The target is a coiled coil domain-containing protein from Methylomonas lenta.

Target sequence: MCASVPTPFKIAAMLDLSEYTDAHQSLKPNNSKEHIMKTKNEYIEILATELKELSAEIDVLTEKADKASDLVKQSCVENIEGLRSKQAAAIEKMQELEESRGEAWEELKHTADSIWDELRTGLSAVAAKFK

Starting binder sequence: SKSSRIAELYIYAAYRYMDKEDRKLFEEFLKKNKGKSPAEQYEGLAKLLKDYLKKMKKESGGSKSKEYKRREKFLKKTIKVLKKAAKEEKQ

Modelled complex:
């Protein structure tokens, strides 16, 4: 049996908001080296796409924890809440990146990379509990 | 739209903070309101999330754990973002 379909992307499509509803279909070529504003917008879209995927993985892990033994489920609760906290921090960082201008964006980029790395690492650690 | 990317992420994450029963209400709202203006949709979602915050507070029994405070802060931010987006759509 394959993993369940990620429901959250359908929510965005139902609102008929932004181009994010379309970006999920295709892998984007990396062509972000031509201009600072162009590079910034492409970087942000890559991060937003990954955040949607990571968020769907949190949902999968939540469902696995709900079906697990009471001991395993209880051991995952704090970790899953931590992932949701990191998800919230990532969204706030996205807003800062969107609003940033000029030279400040490079420092924000490094902070954003760290937040996404933490989210990826946390997801892997929770997933390992089910192996 | 310049803030739609951010609003979408907040809406999506807010949906994730809801349990399965409450998600159905969120999904039904989206389906019934798909053809309405963006401002109407943003305002309706803001009201839905305000009602959800009231439910969360009642279910917490007055206790404000760290998890409750994080969820509350995030959902309040989402409501603020939605109200701002609704105002921008009316202008």
């Amino acid at each position: 049996m394959c993993a369940s379909v990620p429901t959250p992307f359908k929510i965005a499509a139902m609102l008929d908001l932004s181009e994010y509803t379309d970006a999920h279909q295709s892998l984007k070529p990396n062509n972000s080296k031509e201009h600072i504003m162009k590079t910034k917008n492409e970087y942000i879209e890559i991060l937003a796409t990954e955040l949607k995927e990571l968020s769907a993985e949190i949902d999968v892990l939540t469902e696995k924890a709900d079906k697990a033994s009471d001991l395993v489920k209880q051991s995952c609760v704090e970790n899953i809440e931590g992932l949701r906290s990191k998800q919230a921090a990532a969204i706030e960082k996205m807003q800062e990146l969107e609003e940033s201008r000029g030279e400040a964006w490079e420092e924000l980029k490094h902070t954003a990379d760290s937040i996404w790395d933490e989210l990826r690492t946390g997801l892997s650690a929770v997933a390992a509990k089910f192996k | 739209s310049k803030s739609s990317r951010i609003a979408e992420l907040y809406i999506y994450a807010a949906y994730r903070y809801m349990d399965k029963e409450d998600r159905k209400l969120f999904e039904e709202f989206l389906k019934k309101n798909k053809g309405k203006s963006p401002a109407e949709q943003y305002e309706g979602l803001a009201k839905l999330l305000k009602d959800y915050l009231k439910k969360m507070k009642k279910e917490s029994g007055g206790s404000k754990s760290k998890e409750y405070k994080r969820r509350e802060k995030f959902l309040k931010k989402t409501i603020k973002v939605l109200k701002k987006a609704a105002k921008e759509e009316k202008q």

Every structure and every change in binding described here comes from computation, not measurement.

Problem 1. Binder Ala13 grazes target Gln87 and Ile91, while binder Arg16 contacts target Pro8 and forms a salt bridge with Asp59. What consequence does p.Ala13Leu+p.Arg16Lys have for binding?

Solution. Predicted binding becomes much stronger, making this variant the incumbent. The binder repositions, with Leu13 against target Ile91 and Lys16 against Asp59. Leucine probably fills hydrophobic space that alanine left open, though this trial cannot separate the two mutations.

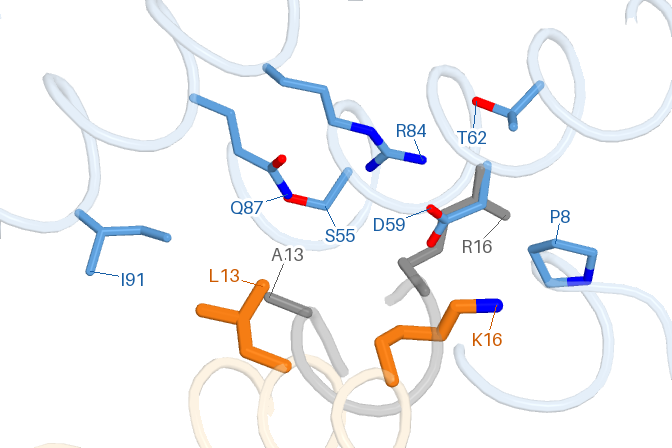
Positions 13 and 16 in p.Ala13Leu+p.Arg16Lys near target Ile91 and Asp59, with old side chains gray, new ones orange and target residues blue. Only one of the repeated predictions is pictured each time, with dashes for its possible hydrogen bonds; the text counts only contacts that most of the models share.

Problem 2. Binder Ile6 rests on target Ile44 and Glu98, and binder Glu89 has no lasting contact. Would p.Ile6Thr+p.Glu89Gln be considered affinity-maturing?

Solution. No, it erodes predicted affinity, and the incumbent stays. The pose moves, Thr6 only brushes target Ile44, Ala48, Met94 and Glu98, and Gln89 grazes Cys2. Small, polar threonine may cover this largely hydrophobic patch poorly.

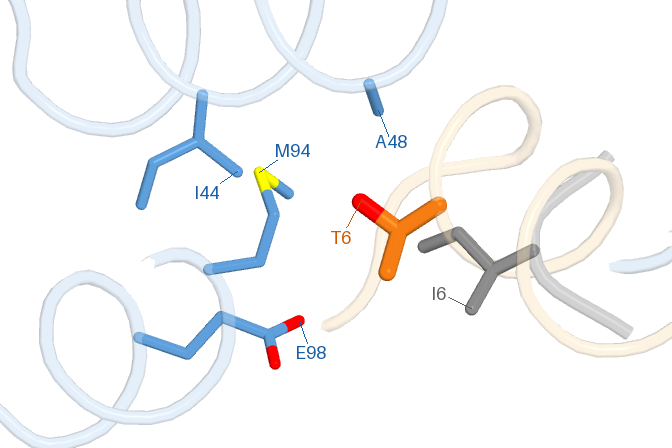
Mutation p.Ile6Thr near target Ile44, Ala48, Met94 and Glu98.

Problem 3. Binder Leu9 nestles among target Ala48, Leu51, Lys52 and Met94, and binder Lys16 touches target Asp59. Does p.Leu9Tyr+p.Lys16Arg make the binder stickier?

Solution. No, it is predicted to be far less sticky and is dropped. No reliable complex emerges. Tyrosine may be too bulky for leucine's pocket, although the accompanying arginine could contribute.

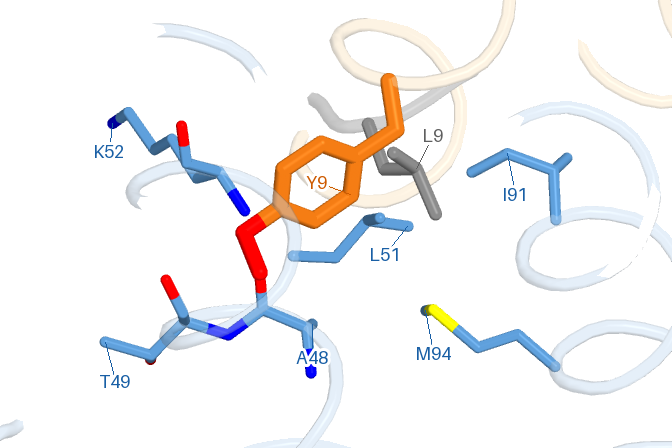
Mutation p.Leu9Tyr among target Ala48, Leu51, Lys52 and Met94.

Problem 4. Binder Lys16 meets target Asp59, and binder Glu27 meets target Ile11. Does p.Lys16Ala+p.Glu27Met retain less affinity than the incumbent?

Solution. Yes, far less by prediction, so it is set aside. Its placement is uncertain, but removing a positive charge beside target Asp59 is a plausible cost.

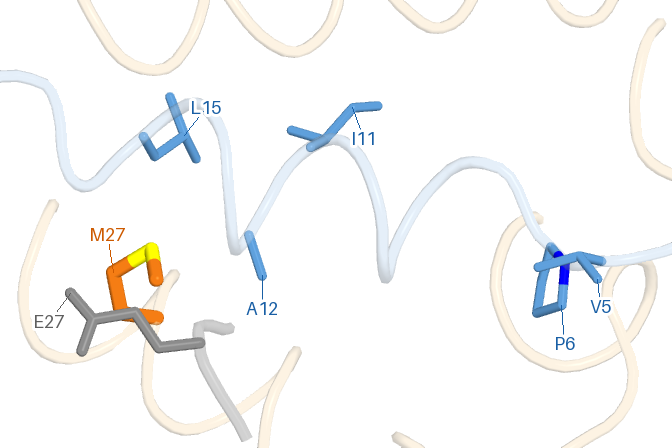
Mutation p.Glu27Met near target Ile11, Ala12 and Leu15.

Problem 5. Binder Leu13 leans on target Ile91, and binder Gln41 on target Leu17. Should p.Leu13Tyr+p.Gln41Met go into the affinity-maturation round?

Solution. No, it seems to undermine predicted binding severely. No dependable pose is found, so crowding by tyrosine's ring is only a possible explanation.

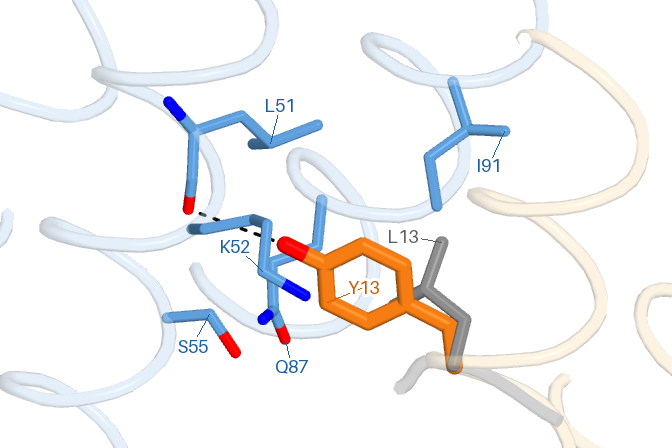
Mutation p.Leu13Tyr near target Ser55, Gln87 and Ile91.

Problem 6. Binder Arg5 pairs with target Asp16, hydrogen-bonds to Ser18 and touches Glu45; binder Leu13 contacts target Ile91. How does p.Arg5Trp+p.Leu13Val affect binding?

Solution. Computed binding becomes much weaker, with no trustworthy pose, and the incumbent stands. Tryptophan may be too large for this site, and valine may fall short of target Ile91.

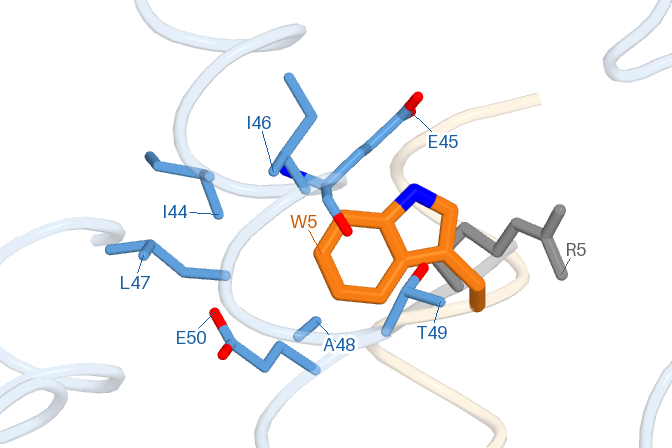
Mutation p.Arg5Trp, overlaid on the incumbent's pose, near target Glu45, Ala48 and Thr49.

Problem 7. Binder Leu9 occupies its pocket by target Leu51 and Met94. Binder Tyr12 spreads across target Pro8, Ile11, Ala12, Leu15, Lys52, Ser55 and Ala56, hydrogen-bonding to Asp59. Is p.Leu9Phe+p.Tyr12Arg affinity-maturing?

Solution. No, predicted affinity erodes sharply and the pair is rejected. The complex cannot be modelled reliably. Phenylalanine might overfill the pocket, and arginine might repel target Lys52.

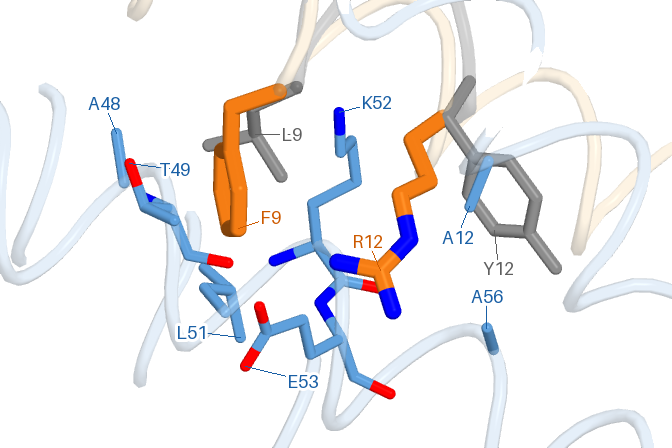
Mutations p.Leu9Phe+p.Tyr12Arg, overlaid on the incumbent's pose, near target Ala48, Leu51, Lys52 and Ala56.

Problem 8. Binder Lys31 skims target Met14, and binder Phe74 skims target Ile91 and Gln95. Does p.Lys31Phe+p.Phe74Tyr make the binder stickier?

Solution. No, it is expected to be much less sticky and is not kept. Phe31 finds no stable partner, Tyr74 rests on target Ile91, and the shifted binder loses contacts with target Asp16, Leu17 and Glu98. The local contacts do not explain so large a loss.

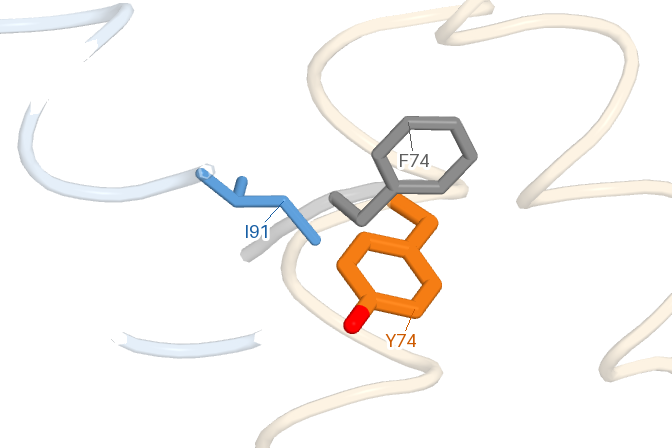
Mutation p.Phe74Tyr beside target Ile91, with the old binder overlaid on the new pose.

Problem 9. Binder Lys16 lies against target Asp59, and binder Glu27 against target Ile11. Does p.Lys16Arg+p.Glu27Leu retain less affinity than the incumbent?

Solution. Yes, it is predicted to retain far less and is discarded. No credible pose appears. Arginine preserves the charge and reached target Asp59 in the starting design, so losing Glu27 may matter, but neither mutation is isolated.

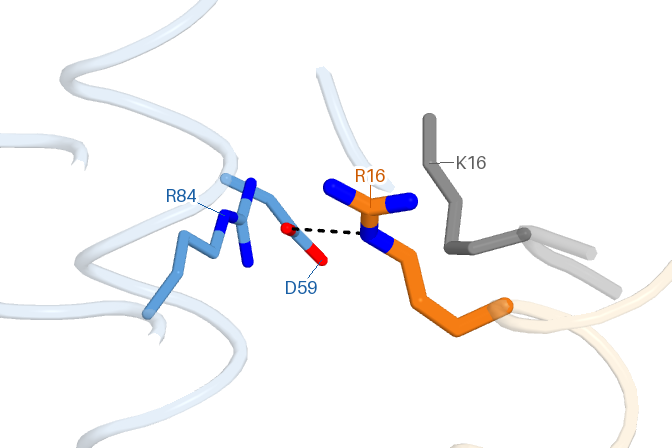
Mutation p.Lys16Arg near target Asp59 and Arg84.

Problem 10. Binder Lys2 has no lasting contact, while binder Tyr12 covers a broad patch including target Pro8, Leu15 and Lys52 and hydrogen-bonds to Asp59. Should p.Lys2Ser+p.Tyr12Glu go into the maturation round?

Solution. Yes, it seems to boost predicted binding greatly and becomes the incumbent. Ser2 hydrogen-bonds to target Asn41 and touches Ile44, while Glu12 touches target Pro8 and forms a salt bridge with Lys52. As the pose shifts, binder Arg5 trades target Asp16 for Glu45 and Thr49. Better polar pairing probably outweighs the lost aromatic surface, though either mutation could drive the gain.

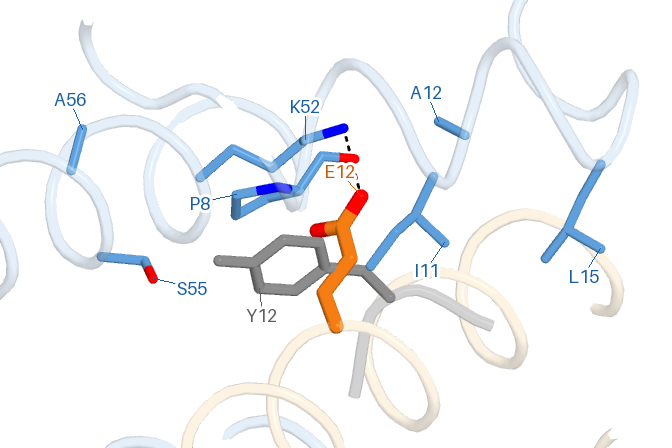
Mutation p.Tyr12Glu near target Pro8, Leu15 and Lys52.

Problem 11. Binder Ser4 grazes target Leu17, and binder Leu13 now fits against target Gln87, Ala88 and Ile91. What does p.Ser4Val+p.Leu13Phe do to binding?

Solution. Predicted binding becomes much weaker, so the incumbent holds. Val4 has no steady partner, while Phe13 keeps leucine's neighbours and adds target Arg84. The contacts alone do not explain the drop; the rigid ring may fit awkwardly.

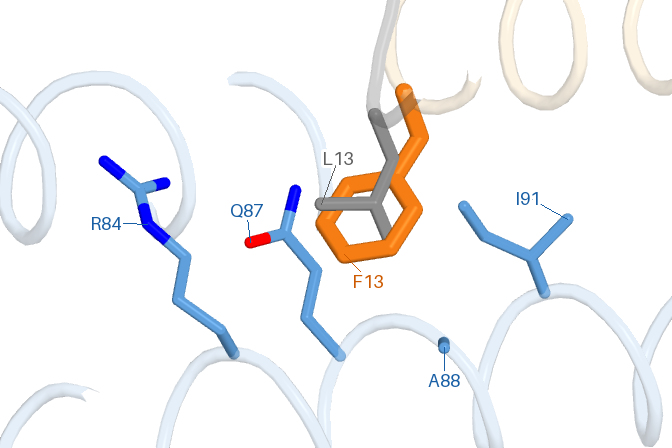
Mutation p.Leu13Phe beside target Arg84, Gln87, Ala88 and Ile91.

Problem 12. Binder Arg5 pairs with target Glu45, hydrogen-bonds to Thr49 and touches Ala48, close to the like-charged Lys52. Binder Lys77 hydrogen-bonds to target Gln95. Would p.Arg5Phe+p.Lys77Phe mature affinity?

Solution. No, computed affinity falls steeply and the variant is dropped. Phe5 lies on target Glu45 and Phe77 on Gln95 and Glu98. The binder shifts, breaking its Ser2 bond to target Asn41. Large nonpolar rings probably suit these polar surfaces poorly.

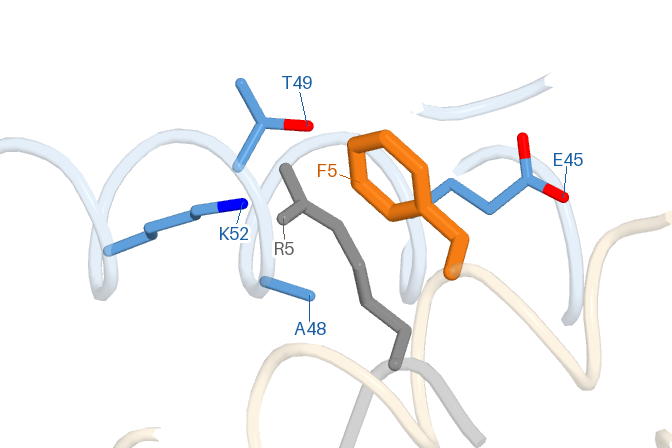
Mutation p.Arg5Phe near target Glu45, Ala48, Thr49 and Lys52.

Problem 13. Binder Tyr10 lies along target Ile91, Glu92 and Gln95, hydrogen-bonding to the last. Binder Glu67 touches the like-charged target Glu81. Does p.Tyr10Val+p.Glu67Arg make the binder stickier?

Solution. No, it is modelled as far less sticky and is rejected. Val10 reaches only target Ile91, and Arg67 forms no lasting pair with Glu81. Losing tyrosine's reach and hydrogen bond likely outweighs any relief from repulsion, despite new salt bridges elsewhere.

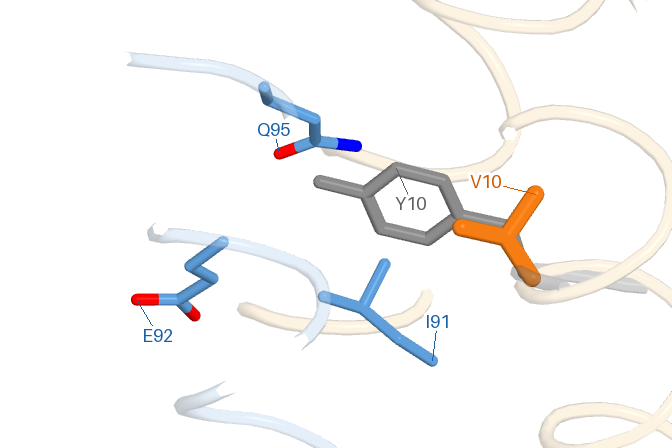
Mutation p.Tyr10Val beside target Ile91, Glu92 and Gln95.

Problem 14. Binder Phe26 rests on target Ile11, and binder Lys77 bonds to target Gln95. Does p.Phe26Tyr+p.Lys77Met retain less affinity than the incumbent?

Solution. Yes, it retains less in the prediction and is not adopted. In an altered pose, Tyr26 touches target Pro6 and hydrogen-bonds to its backbone, while Met77 has no steady contact. The lost bond to target Gln95 may be the cost.

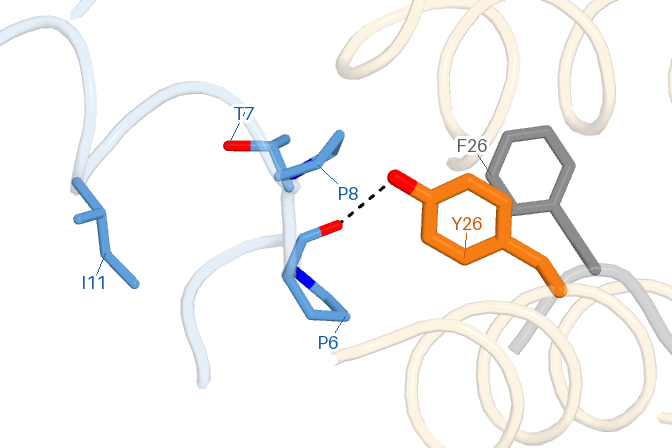
Mutation p.Phe26Tyr near target Pro6, Pro8 and Ile11.

Problem 15. Binder Leu13 contacts target Gln87, Ala88 and Ile91, and binder Gln41 brushes target Met14 and Leu15. Should p.Leu13Ile+p.Gln41His go into the maturation round?

Solution. No, predicted binding suffers badly, with no convincing pose. Isoleucine matches leucine's size but branches nearer the backbone, which may spoil the fit; His41 could also be responsible.

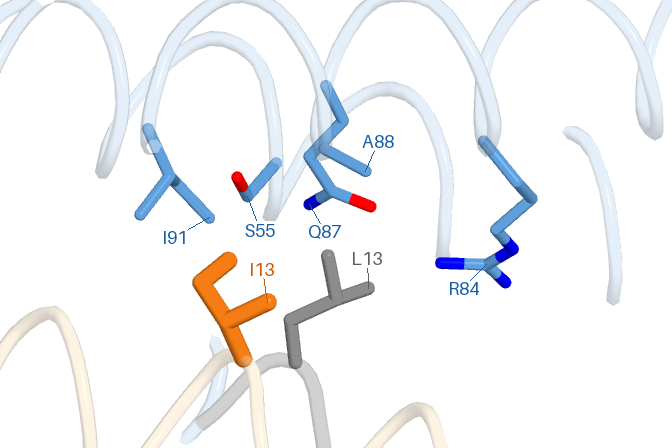
Mutation p.Leu13Ile near target Gln87, Ala88 and Ile91.

Problem 16. Binder Arg5 bonds to target Glu45 and Thr49 near Lys52, and binder Leu9 sits among target Ala48, Lys52, Ile91 and Met94. What consequence does p.Arg5Ile+p.Leu9His have for binding?

Solution. Essentially none is predicted, and the incumbent remains. Ile5 merely touches target Glu45. His9 contacts target Leu51, Lys52, Ile91 and Met94 and hydrogen-bonds to the Ala48 backbone. That bond and reduced repulsion from Lys52 may offset arginine's lost bonds, and histidine's ring may fit where larger ones struggled.

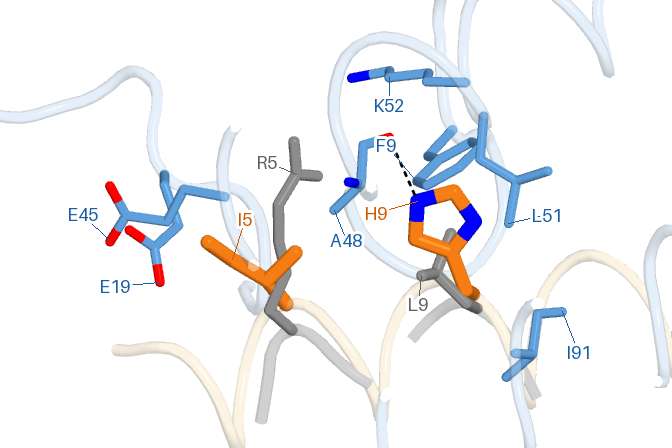
Mutations p.Arg5Ile+p.Leu9His near target Glu45, Ala48, Leu51, Lys52 and Ile91.

Problem 17. Binder Ser3 grazes target Glu98, and binder Phe26 contacts target Ile11. Would p.Ser3Asp+p.Phe26Tyr count as affinity-maturing?

Solution. No, predicted affinity stays about flat, so the incumbent is kept. Asp3 sits near the like-charged target Glu98, while Tyr26 again bonds to the Pro6 backbone in a shifted pose. These effects may cancel. Tyr26 appears tolerable, hinting that Met77 caused the loss in trial 14.

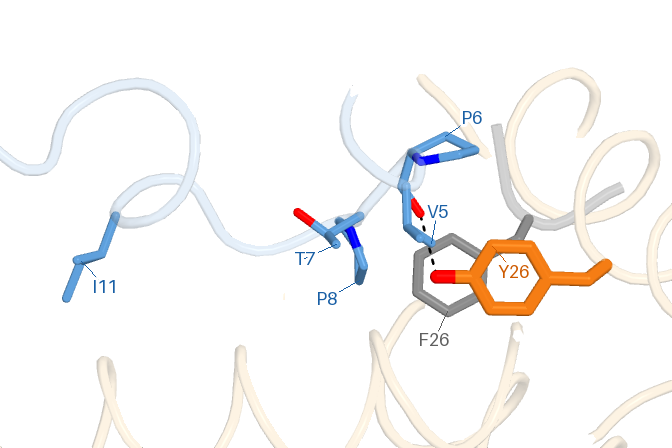
Mutation p.Phe26Tyr beside target Val5, Pro6 and Ile11.

Problem 18. Binder Leu13 sits against target Gln87, Ala88 and Ile91, and binder Tyr17 skims target Arg84, Ser85 and Ala88. Does p.Leu13Asn+p.Tyr17His make the binder stickier?

Solution. No, it is predicted to be much less sticky and is left behind. Asn13 keeps only target Ile91, and His17 just brushes Arg84. A polar amide is probably a poor substitute for leucine on this hydrophobic surface.

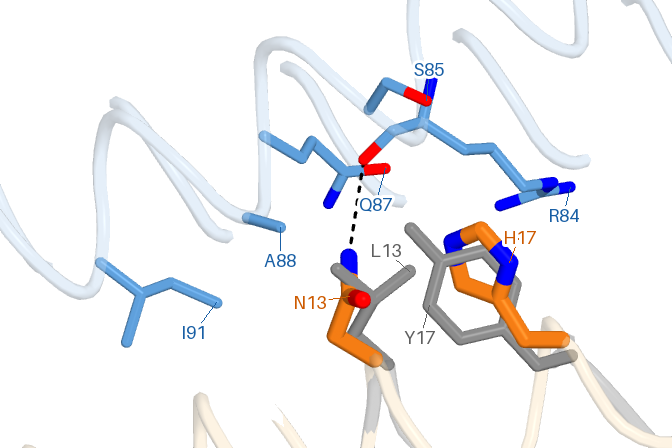
Mutations p.Leu13Asn+p.Tyr17His near target Arg84, Ala88 and Ile91.

The best design overall comes from trial 10 and carries p.Lys2Ser+p.Tyr12Glu+p.Ala13Leu+p.Arg16Lys. Its interface is modelled with confidence, and its predicted binding is far stronger than that of the starting design.

Final binder sequence: SSSSRIAELYIELAYKYMDKEDRKLFEEFLKKNKGKSPAEQYEGLAKLLKDYLKKMKKESGGSKSKEYKRREKFLKKTIKVLKKAAKEEKQ

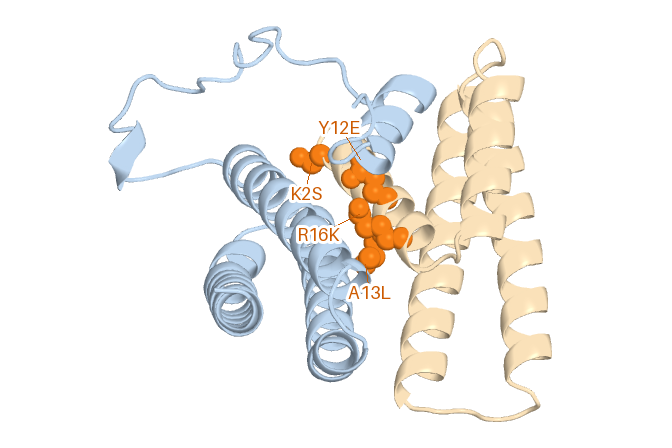
The final complex, with the target pale blue, the binder pale orange and side chains that differ from the start as orange spheres.

The predictions favor an interface carried mainly by the binder's first helix, with Ile6, Leu9, Tyr10 and Leu13 covering the target surface around Ala48, Ala88, Ile91 and Met94. Position 13 does best with leucine, position 9 with leucine or perhaps histidine, position 6 with a sizeable hydrophobic side chain, and position 10 with one that can hydrogen-bond to target Gln95. Binder Phe26 and Leu30 add hydrophobic cover around target Ile11, Met14 and Leu15.

Around this core, the predictions favor matched polar partners: binder Ser2 for target Asn41, Glu12 for target Lys52, Lys16 for target Asp59 and Lys77 for target Gln95. Binder Arg5 pairs with target Glu45 but appears replaceable. They disfavor large aromatic rings at binder positions 5, 9 and 13, smaller side chains at 6 and 10, a positive charge at 12, and hydrophobic replacements at 27 and 77. Because every trial changed two residues together, each of these preferences remains an inference.